Biochemist: The target is a DUF768 domain-containing protein from Devosiaceae, possibly a single domain of it: MHDLYGWLNEQNGGIRTYAEFHRKAQQLAREDAENAAILALLGRVAARFVARYEGEPLPVDNASDAVVEFRDLLNKATEITSASDTDKLAFANMVATFDLPGVKTN

The starting design is a 76-residue minibinder: MRFEIRVEKKGDKPSAFIWIYDDDGKQLGAGATQSIDGDVSRVSPVYFNSYDLSDEVEEAAEEAMVEALKENFLNQ

A model of the two together, with the target as the first chain:
């Protein structure tokens, strides 16, 4: 979890950032059974953003807004890894319906 | 290979968008960039939405977007 946050902070926030995040989260979920569900849901957030912009340019301002929100989400996910099972479940339920800015356009 | 380019200016941030097609008309990808500080000679890193573009295609696409920005907004 923490390694994904550090990696994300080095990225520019283009569509490829989210595609690569999804791949990394899927791989890490296979290696981290305690956090696998949260990692899979975070990967799904990234995958939905990629799908939203398939075939379309991602405007620079939208990329900036989205990466700020995604970094904040991942920071919270890093903090939740040491939380109670109840708090982890509540976080996972929130992430399960979370969308980055722009995903629900139209 | 064919590029379709759109440019726009909202406030002082000229932006360019590109759609990339192969010779058969299949879309290979898309990308976007934005001028830095309103200077169309300096752009942000190009955000491409495709993993399958070669480095040569990405370089050509970036150059085309920068040229389009200069043609539409530079006036120097």
């Amino acid at each position: 979890m923490h390694d994904l946050y550090g990696w994300l902070n080095e990225q520019n926030g283009g569509i490829r950032t989210y595609a690569e995040f999804h791949r990394k989260a899927q791989q890490l979920a296979r290696e981290d059974a305690e956090n696998a569900a949260i990692l899979a849901l975070l990967g799904r957030v990234a995958a939905r953003f990629v799908a939203r912009y398939e075939g379309e340019p991602l405007p620079v301002d939208n990329a900036s807004d989205a990466v700020v929100e995604f970094r904040d989400l991942l920071n919270k996910a890093t903090e939740i890894t040491s939380a109670s099972d109840t708090d982890k479940l509540a976080f996972a339920n929130m992430v399960a319906t979370f969308d980055l800015p722009g995903v629900k356009t139209n | 290979m064919r590029f379709e380019i759109r440019v726009e200016k909202k406030g002082d941030k000229p932006s360019a968008f590109i759609w990339i097609y192969d010779d058969d008309g299949k879309q290979l990808g898309a990308g976007a960039t934005q001028s830095i500080d309103g200077d169309v000679s300096r752009v942000s890193p190009v955000y491409f939405n495709s993993y399958d573009l070669s480095d040569e295609v990405e370089e050509a696409a970036e150059e085309a977007m920068v040229e389009a920005l200069k043609e539409n907004f530079l006036n120097q």

Where do they meet?

Structural biologist: The site includes a target loop from Gly55 to Pro59, the helical Val60, Asp61 and Ala63 after it, and a stretch containing Asn12, Gly14, Ile15 and Arg16. The binder's strands lay Phe17, Trp19 and Ala30 against Pro57, while its loop from Tyr47 to Tyr51 runs past Asn12 and Arg16. All structures and binding effects here come from computation, not measurement.

Biochemist: What does Q34L do, in the binder's third strand?

Structural biologist: The mutant ranks lower than the start. Gln34 rests against the target's Val60 and hydrogen-bonds to Asp61. Leucine keeps the nonpolar contact but cannot make that bond, which probably accounts for the loss.

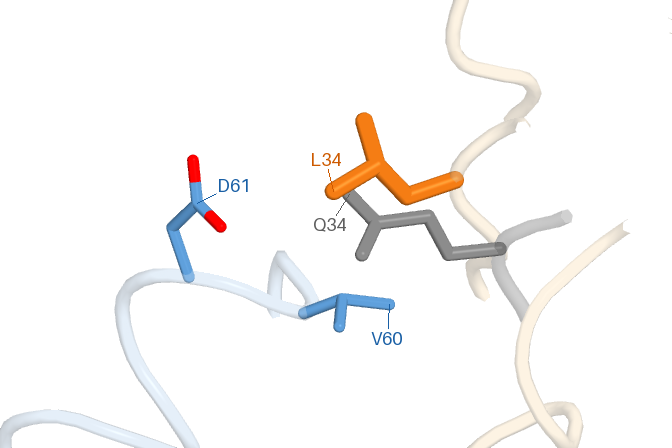
Q34L beside target Val60 and Asp61, with the old side chain gray, the new one orange and target residues blue. Only one of the repeated predictions is pictured each time, with dashes for its possible hydrogen bonds; some don't hold up in repeat predictions, and the text doesn't count them.

Biochemist: And Y47H, in the binder's loop?

Structural biologist: The ranking is about the same. Tyr47 hydrogen-bonds to the backbone of target Asn12 and contacts Asn12, Gly14, Val60 and Ala63. The smaller histidine keeps only the packing against Asn12 and Gly14, suggesting that tyrosine's other interactions bring little net benefit.

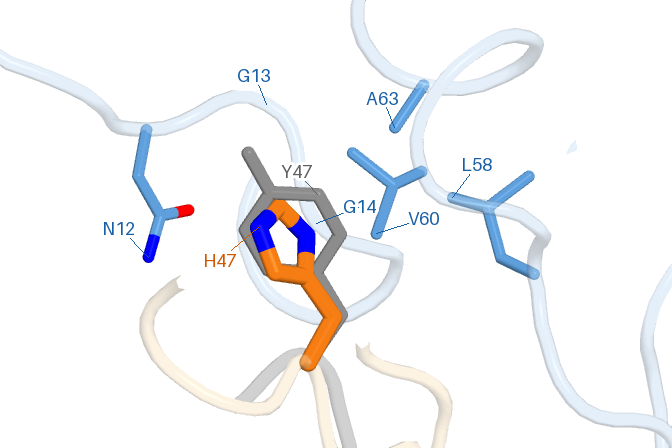
Y47H with target Asn12, Gly14, Val60 and Ala63.

Biochemist: What about S50W, further along that loop?

Structural biologist: The predicted effect is neutral. The backbone of Ser50 hydrogen-bonds to target Arg16, whereas tryptophan only grazes Arg16 and Gly55. The large ring apparently finds no useful surface, and the lost bond seems to cost little.

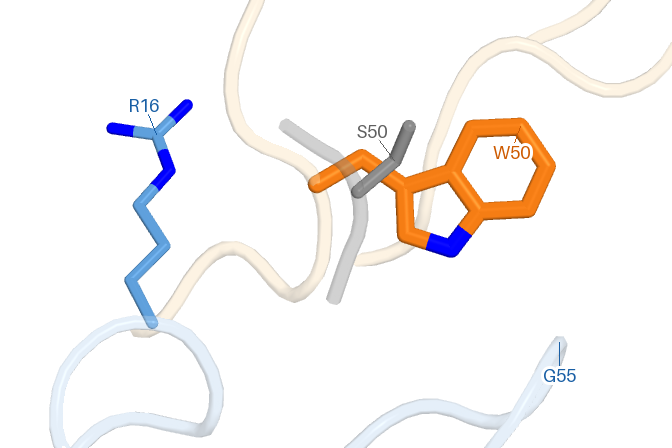
S50W near target Arg16 and Gly55.

Biochemist: How does T33L fare, in the third strand?

Structural biologist: It ranks about level with the start, which remains the running best. Threonine and leucine both just brush target Val60, so the more hydrophobic side chain adds no real packing.

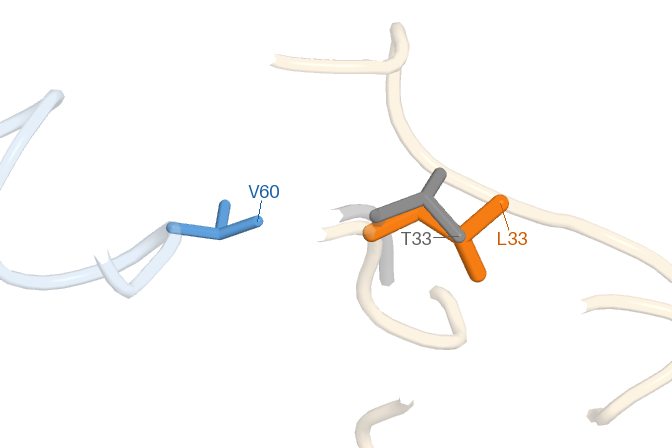
T33L beside target Val60.

Biochemist: Back in the loop, what happens with Y47L?

Structural biologist: This mutant is predicted to bind more tightly and becomes the running best. Leucine stays against the target's Asn12, Gly14 and Val60, giving up the hydrogen bond and the Ala63 contact. Since histidine brings no gain, I infer that a compact aliphatic side chain suits this patch better than a ring with polar atoms to satisfy.

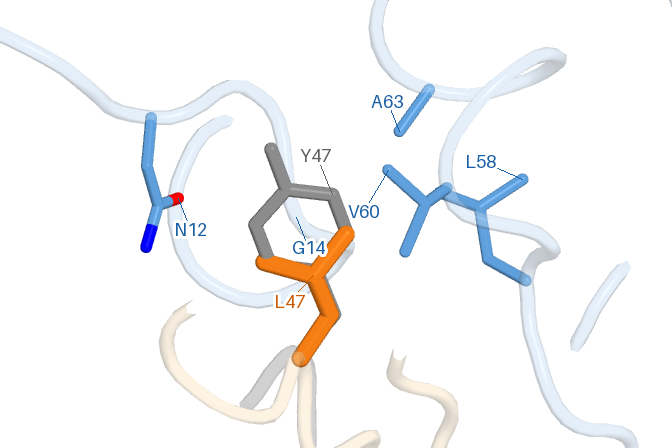
Y47L with target Asn12, Gly14, Val60 and Ala63.

Biochemist: With Leu47 carried forward, what does L28I do?

Structural biologist: It leaves the ranking essentially unchanged. Neither isomer at this third-strand position keeps in contact with the target. The binder's Ala30 loses its contact with target Glu56, at no evident cost.

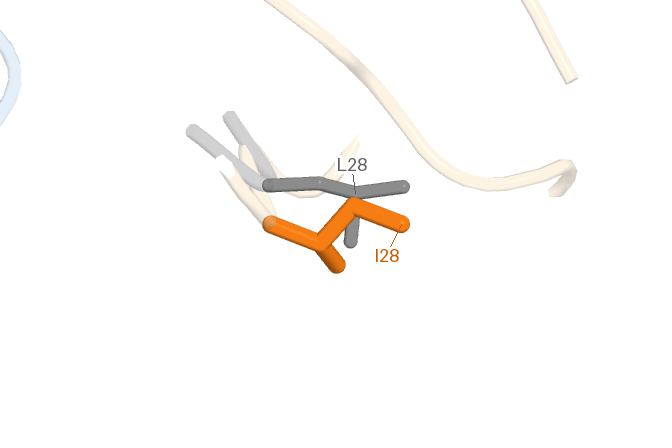
L28I, with no target residue close enough to draw.

Biochemist: And T33F?

Structural biologist: That is expected to be a much weaker binder. Phenylalanine, like threonine, hardly reaches target Val60, but the neighbouring binder residue Gln34 loses its hydrogen bond to target Asp61. The bulky ring may shift how the strand sits, breaking the same bond that Q34L removes.

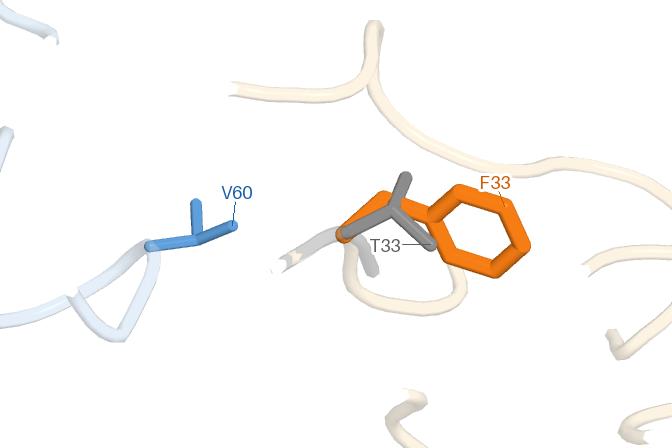
T33F beside target Val60.

Biochemist: What about E58D, in the binder's first helix?

Structural biologist: The predicted effect is negative. Glu58 forms a salt bridge with target Arg16, while aspartate makes no lasting target contact. It has the same charge but is a methylene shorter, so reach is the likely problem. The binder's Asn49 also loses its hydrogen bond to the backbone of target Tyr53.

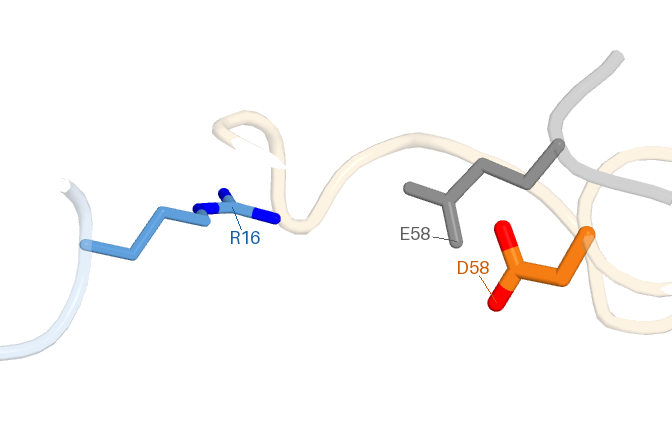
E58D with target Arg16.

Biochemist: How does A32I come out, in the third strand?

Structural biologist: It ranks far lower. Ala32 lightly touches the target from Pro57 through Val60. With isoleucine, the binder cannot be placed reliably, so there are no new contacts to interpret. Possibly the strand lies too close to the target here to admit a branched side chain.

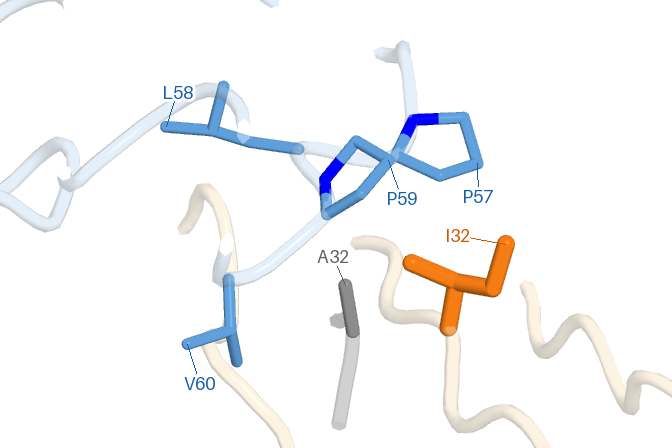
A32I with target Pro57, Leu58, Pro59 and Val60.

Biochemist: And R2K, in the first strand?

Structural biologist: It is about equal by the score. Both residues are positively charged, and neither engages the target consistently. A hydrogen bond appears between the backbone of binder Phe48 and target Arg16, without a clear benefit.

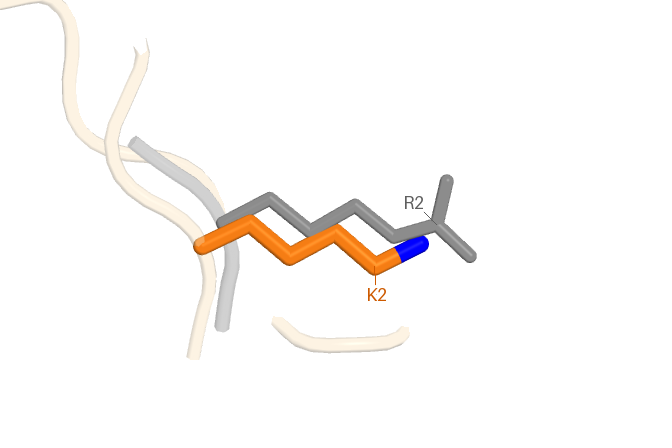
R2K, with no target residue near enough to show.

Biochemist: What does F48D do in the binder's loop?

Structural biologist: The predicted effect is negligible. Phe48 only skims target Arg16, whereas aspartate lies against it and forms a salt bridge. The contacts alone don't explain the tie, though the cost of stripping water from the charges may offset their attraction.

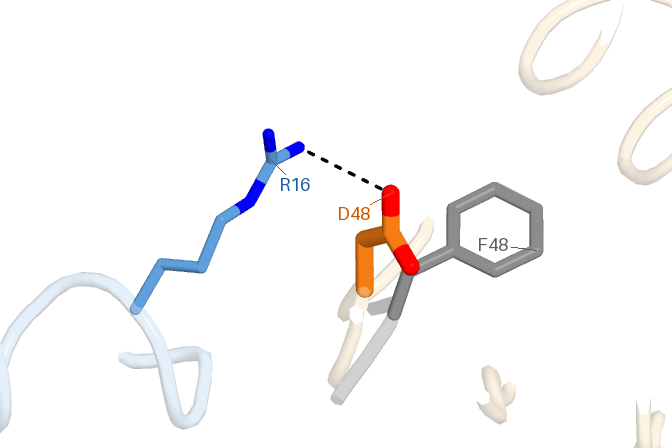
F48D beside target Arg16.

Biochemist: And S44V, also in a loop?

Structural biologist: It ranks much the same. Serine and valine each make only glancing contact with target Val60. The running best still carries Y47L alone.

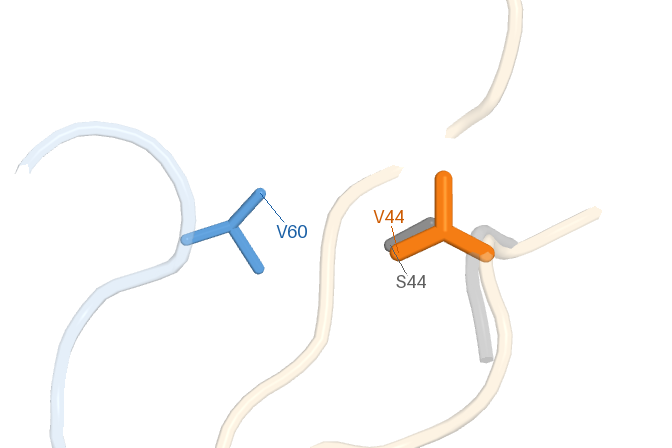
S44V near target Val60.

Biochemist: What happens with F48W?

Structural biologist: The mutant is expected to be a stronger binder, and the change is kept. Tryptophan settles against target Arg16, which phenylalanine scarcely reaches, and binder Ser50 gains a hydrogen bond to that arginine. A broad, electron-rich indole pairs well with arginine and is cheaper to take out of water than aspartate, which could explain why their outcomes differ.

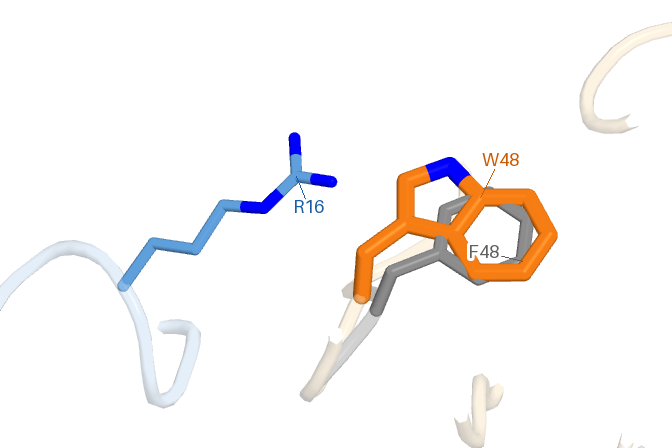
F48W beside target Arg16.

Biochemist: With Leu47 and Trp48 in place, how does L47I fare?

Structural biologist: It is inferior by the score. Isoleucine keeps target Val60 but trades Asn12 and Gly14 for Leu58 and Ala63. The binder's loop adjusts too: Trp48 gains a backbone-to-backbone hydrogen bond with target Ile15, and Tyr51 meets target Arg16, while Ser50 loses its bond to that arginine. Branching next to the backbone may steer the side chain away from the surface that leucine covers.

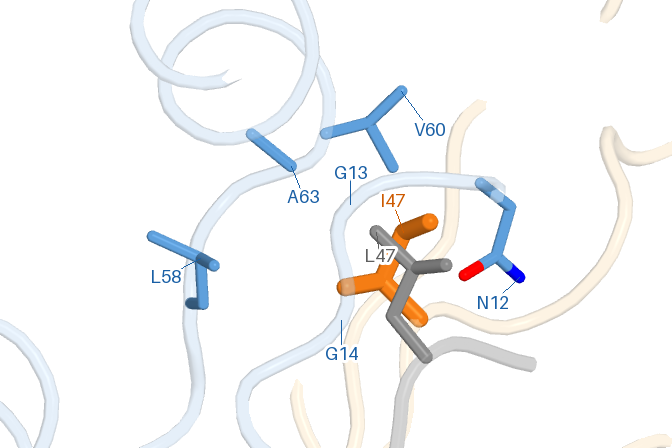
L47I with target Asn12, Gly14, Leu58, Val60 and Ala63.

Biochemist: And L47W?

Structural biologist: It is predicted to bind far more weakly, so Leu47 stays. Tryptophan retains leucine's target partners and adds Gly13 and Ala63. However, hydrogen bonds disappear between binder Trp19 and target Glu56, and between binder Gln34 and target Asp61. The ring probably wedges in at the expense of the wider interface.

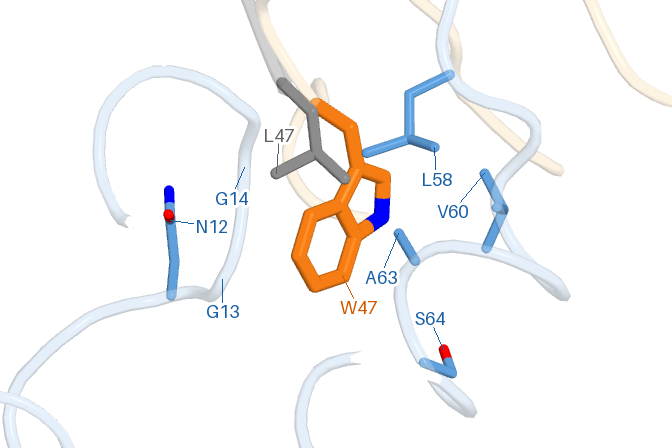
L47W with target Asn12, Gly13, Gly14, Val60 and Ala63.

Biochemist: What about Y51D, in the same loop?

Structural biologist: This mutant ranks higher and becomes the running best. Tyr51 contacts target Arg16 in the starting design, but by this stage it merely grazes target Ala19. Aspartate sits against Arg16 and forms a salt bridge, plausibly turning an idle position into a useful charge pair.

Other contacts move as well. Binder Trp19 gains packing against target Glu56 but loses its hydrogen bond to the Gly55 backbone. The binder's Ala30 and Trp48 also stop packing against Glu56 and Arg16, respectively, so the salt bridge may not be the whole explanation.

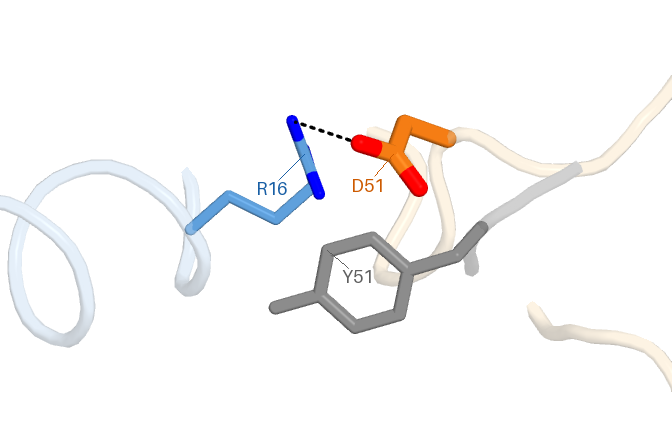
Y51D beside target Arg16, with the old binder laid onto the new pose.

Biochemist: What does T33L do on this background?

Structural biologist: Here the predicted effect is strongly negative, and Thr33 stays. Either residue still only brushes target Val60. Binder Trp19 loses its packing against target Glu56, while the backbone of binder Ser50 gains a hydrogen bond to Arg16. Those shifts don't readily explain so large a drop. The same change is neutral in the starting design, so tolerance on one background need not carry over to another.

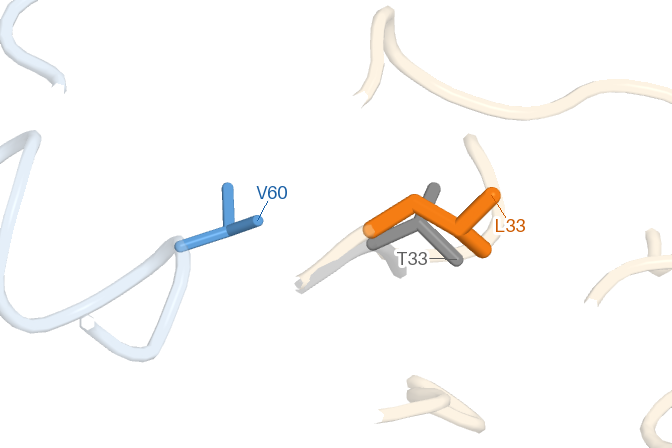
T33L beside target Val60, in the binder carrying Leu47, Trp48 and Asp51.

Biochemist: Which design is best overall?

Structural biologist: The one combining Y47L, F48W and Y51D, which ranks far higher than the start: MRFEIRVEKKGDKPSAFIWIYDDDGKQLGAGATQSIDGDVSRVSPVLWNSDDLSDEVEEAAEEAMVEALKENFLNQ

Its interface is predicted with confidence. Binder Phe17 covers target Pro57 and Pro59, and Trp19 and Ala30 join it on Pro57. Binder Trp19 also touches and hydrogen-bonds to target Glu56, as binder Gln27 does with the Gly55 backbone. Gln34 and Leu47 keep their partners, and salt bridges link binder Lys13 to target Asp61 and binder Asp51 to target Arg16.

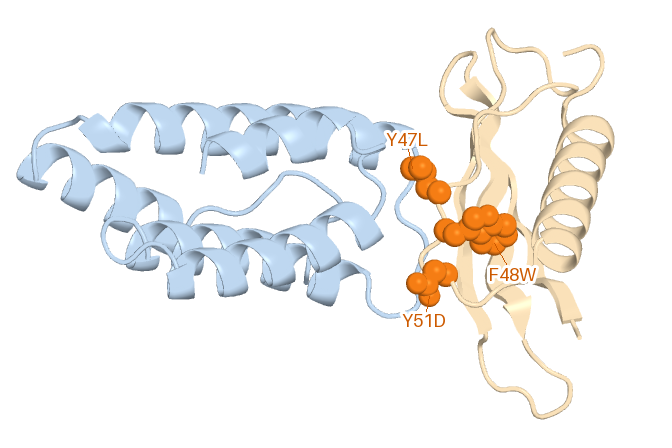
The whole final complex, with the target pale blue, the binder pale orange and the side chains changed by Y47L, F48W and Y51D as orange spheres.

Biochemist: So what does this target want from a binder?

Structural biologist: The predictions favor leucine at binder position 47, against the target's Asn12, Gly14 and Val60, and a hydrogen-bonding side chain such as glutamine at 34, facing Asp61. Near target Arg16, they favor aspartate at 51 and tryptophan at 48, although the tryptophan's packing does not persist in the final design. Glutamate is preferred to aspartate at binder position 58, though its salt bridge is likewise absent at the end. The aromatic Phe17 and Trp19 cover the target's proline-bearing loop in both the starting and final models, but no mutant tests them.

The predictions argue against isoleucine or tryptophan at 47, against losing Gln34's bond to Asp61, and against extra bulk at 32 and 33, where the small alanine and threonine are best kept even though they hardly touch the target.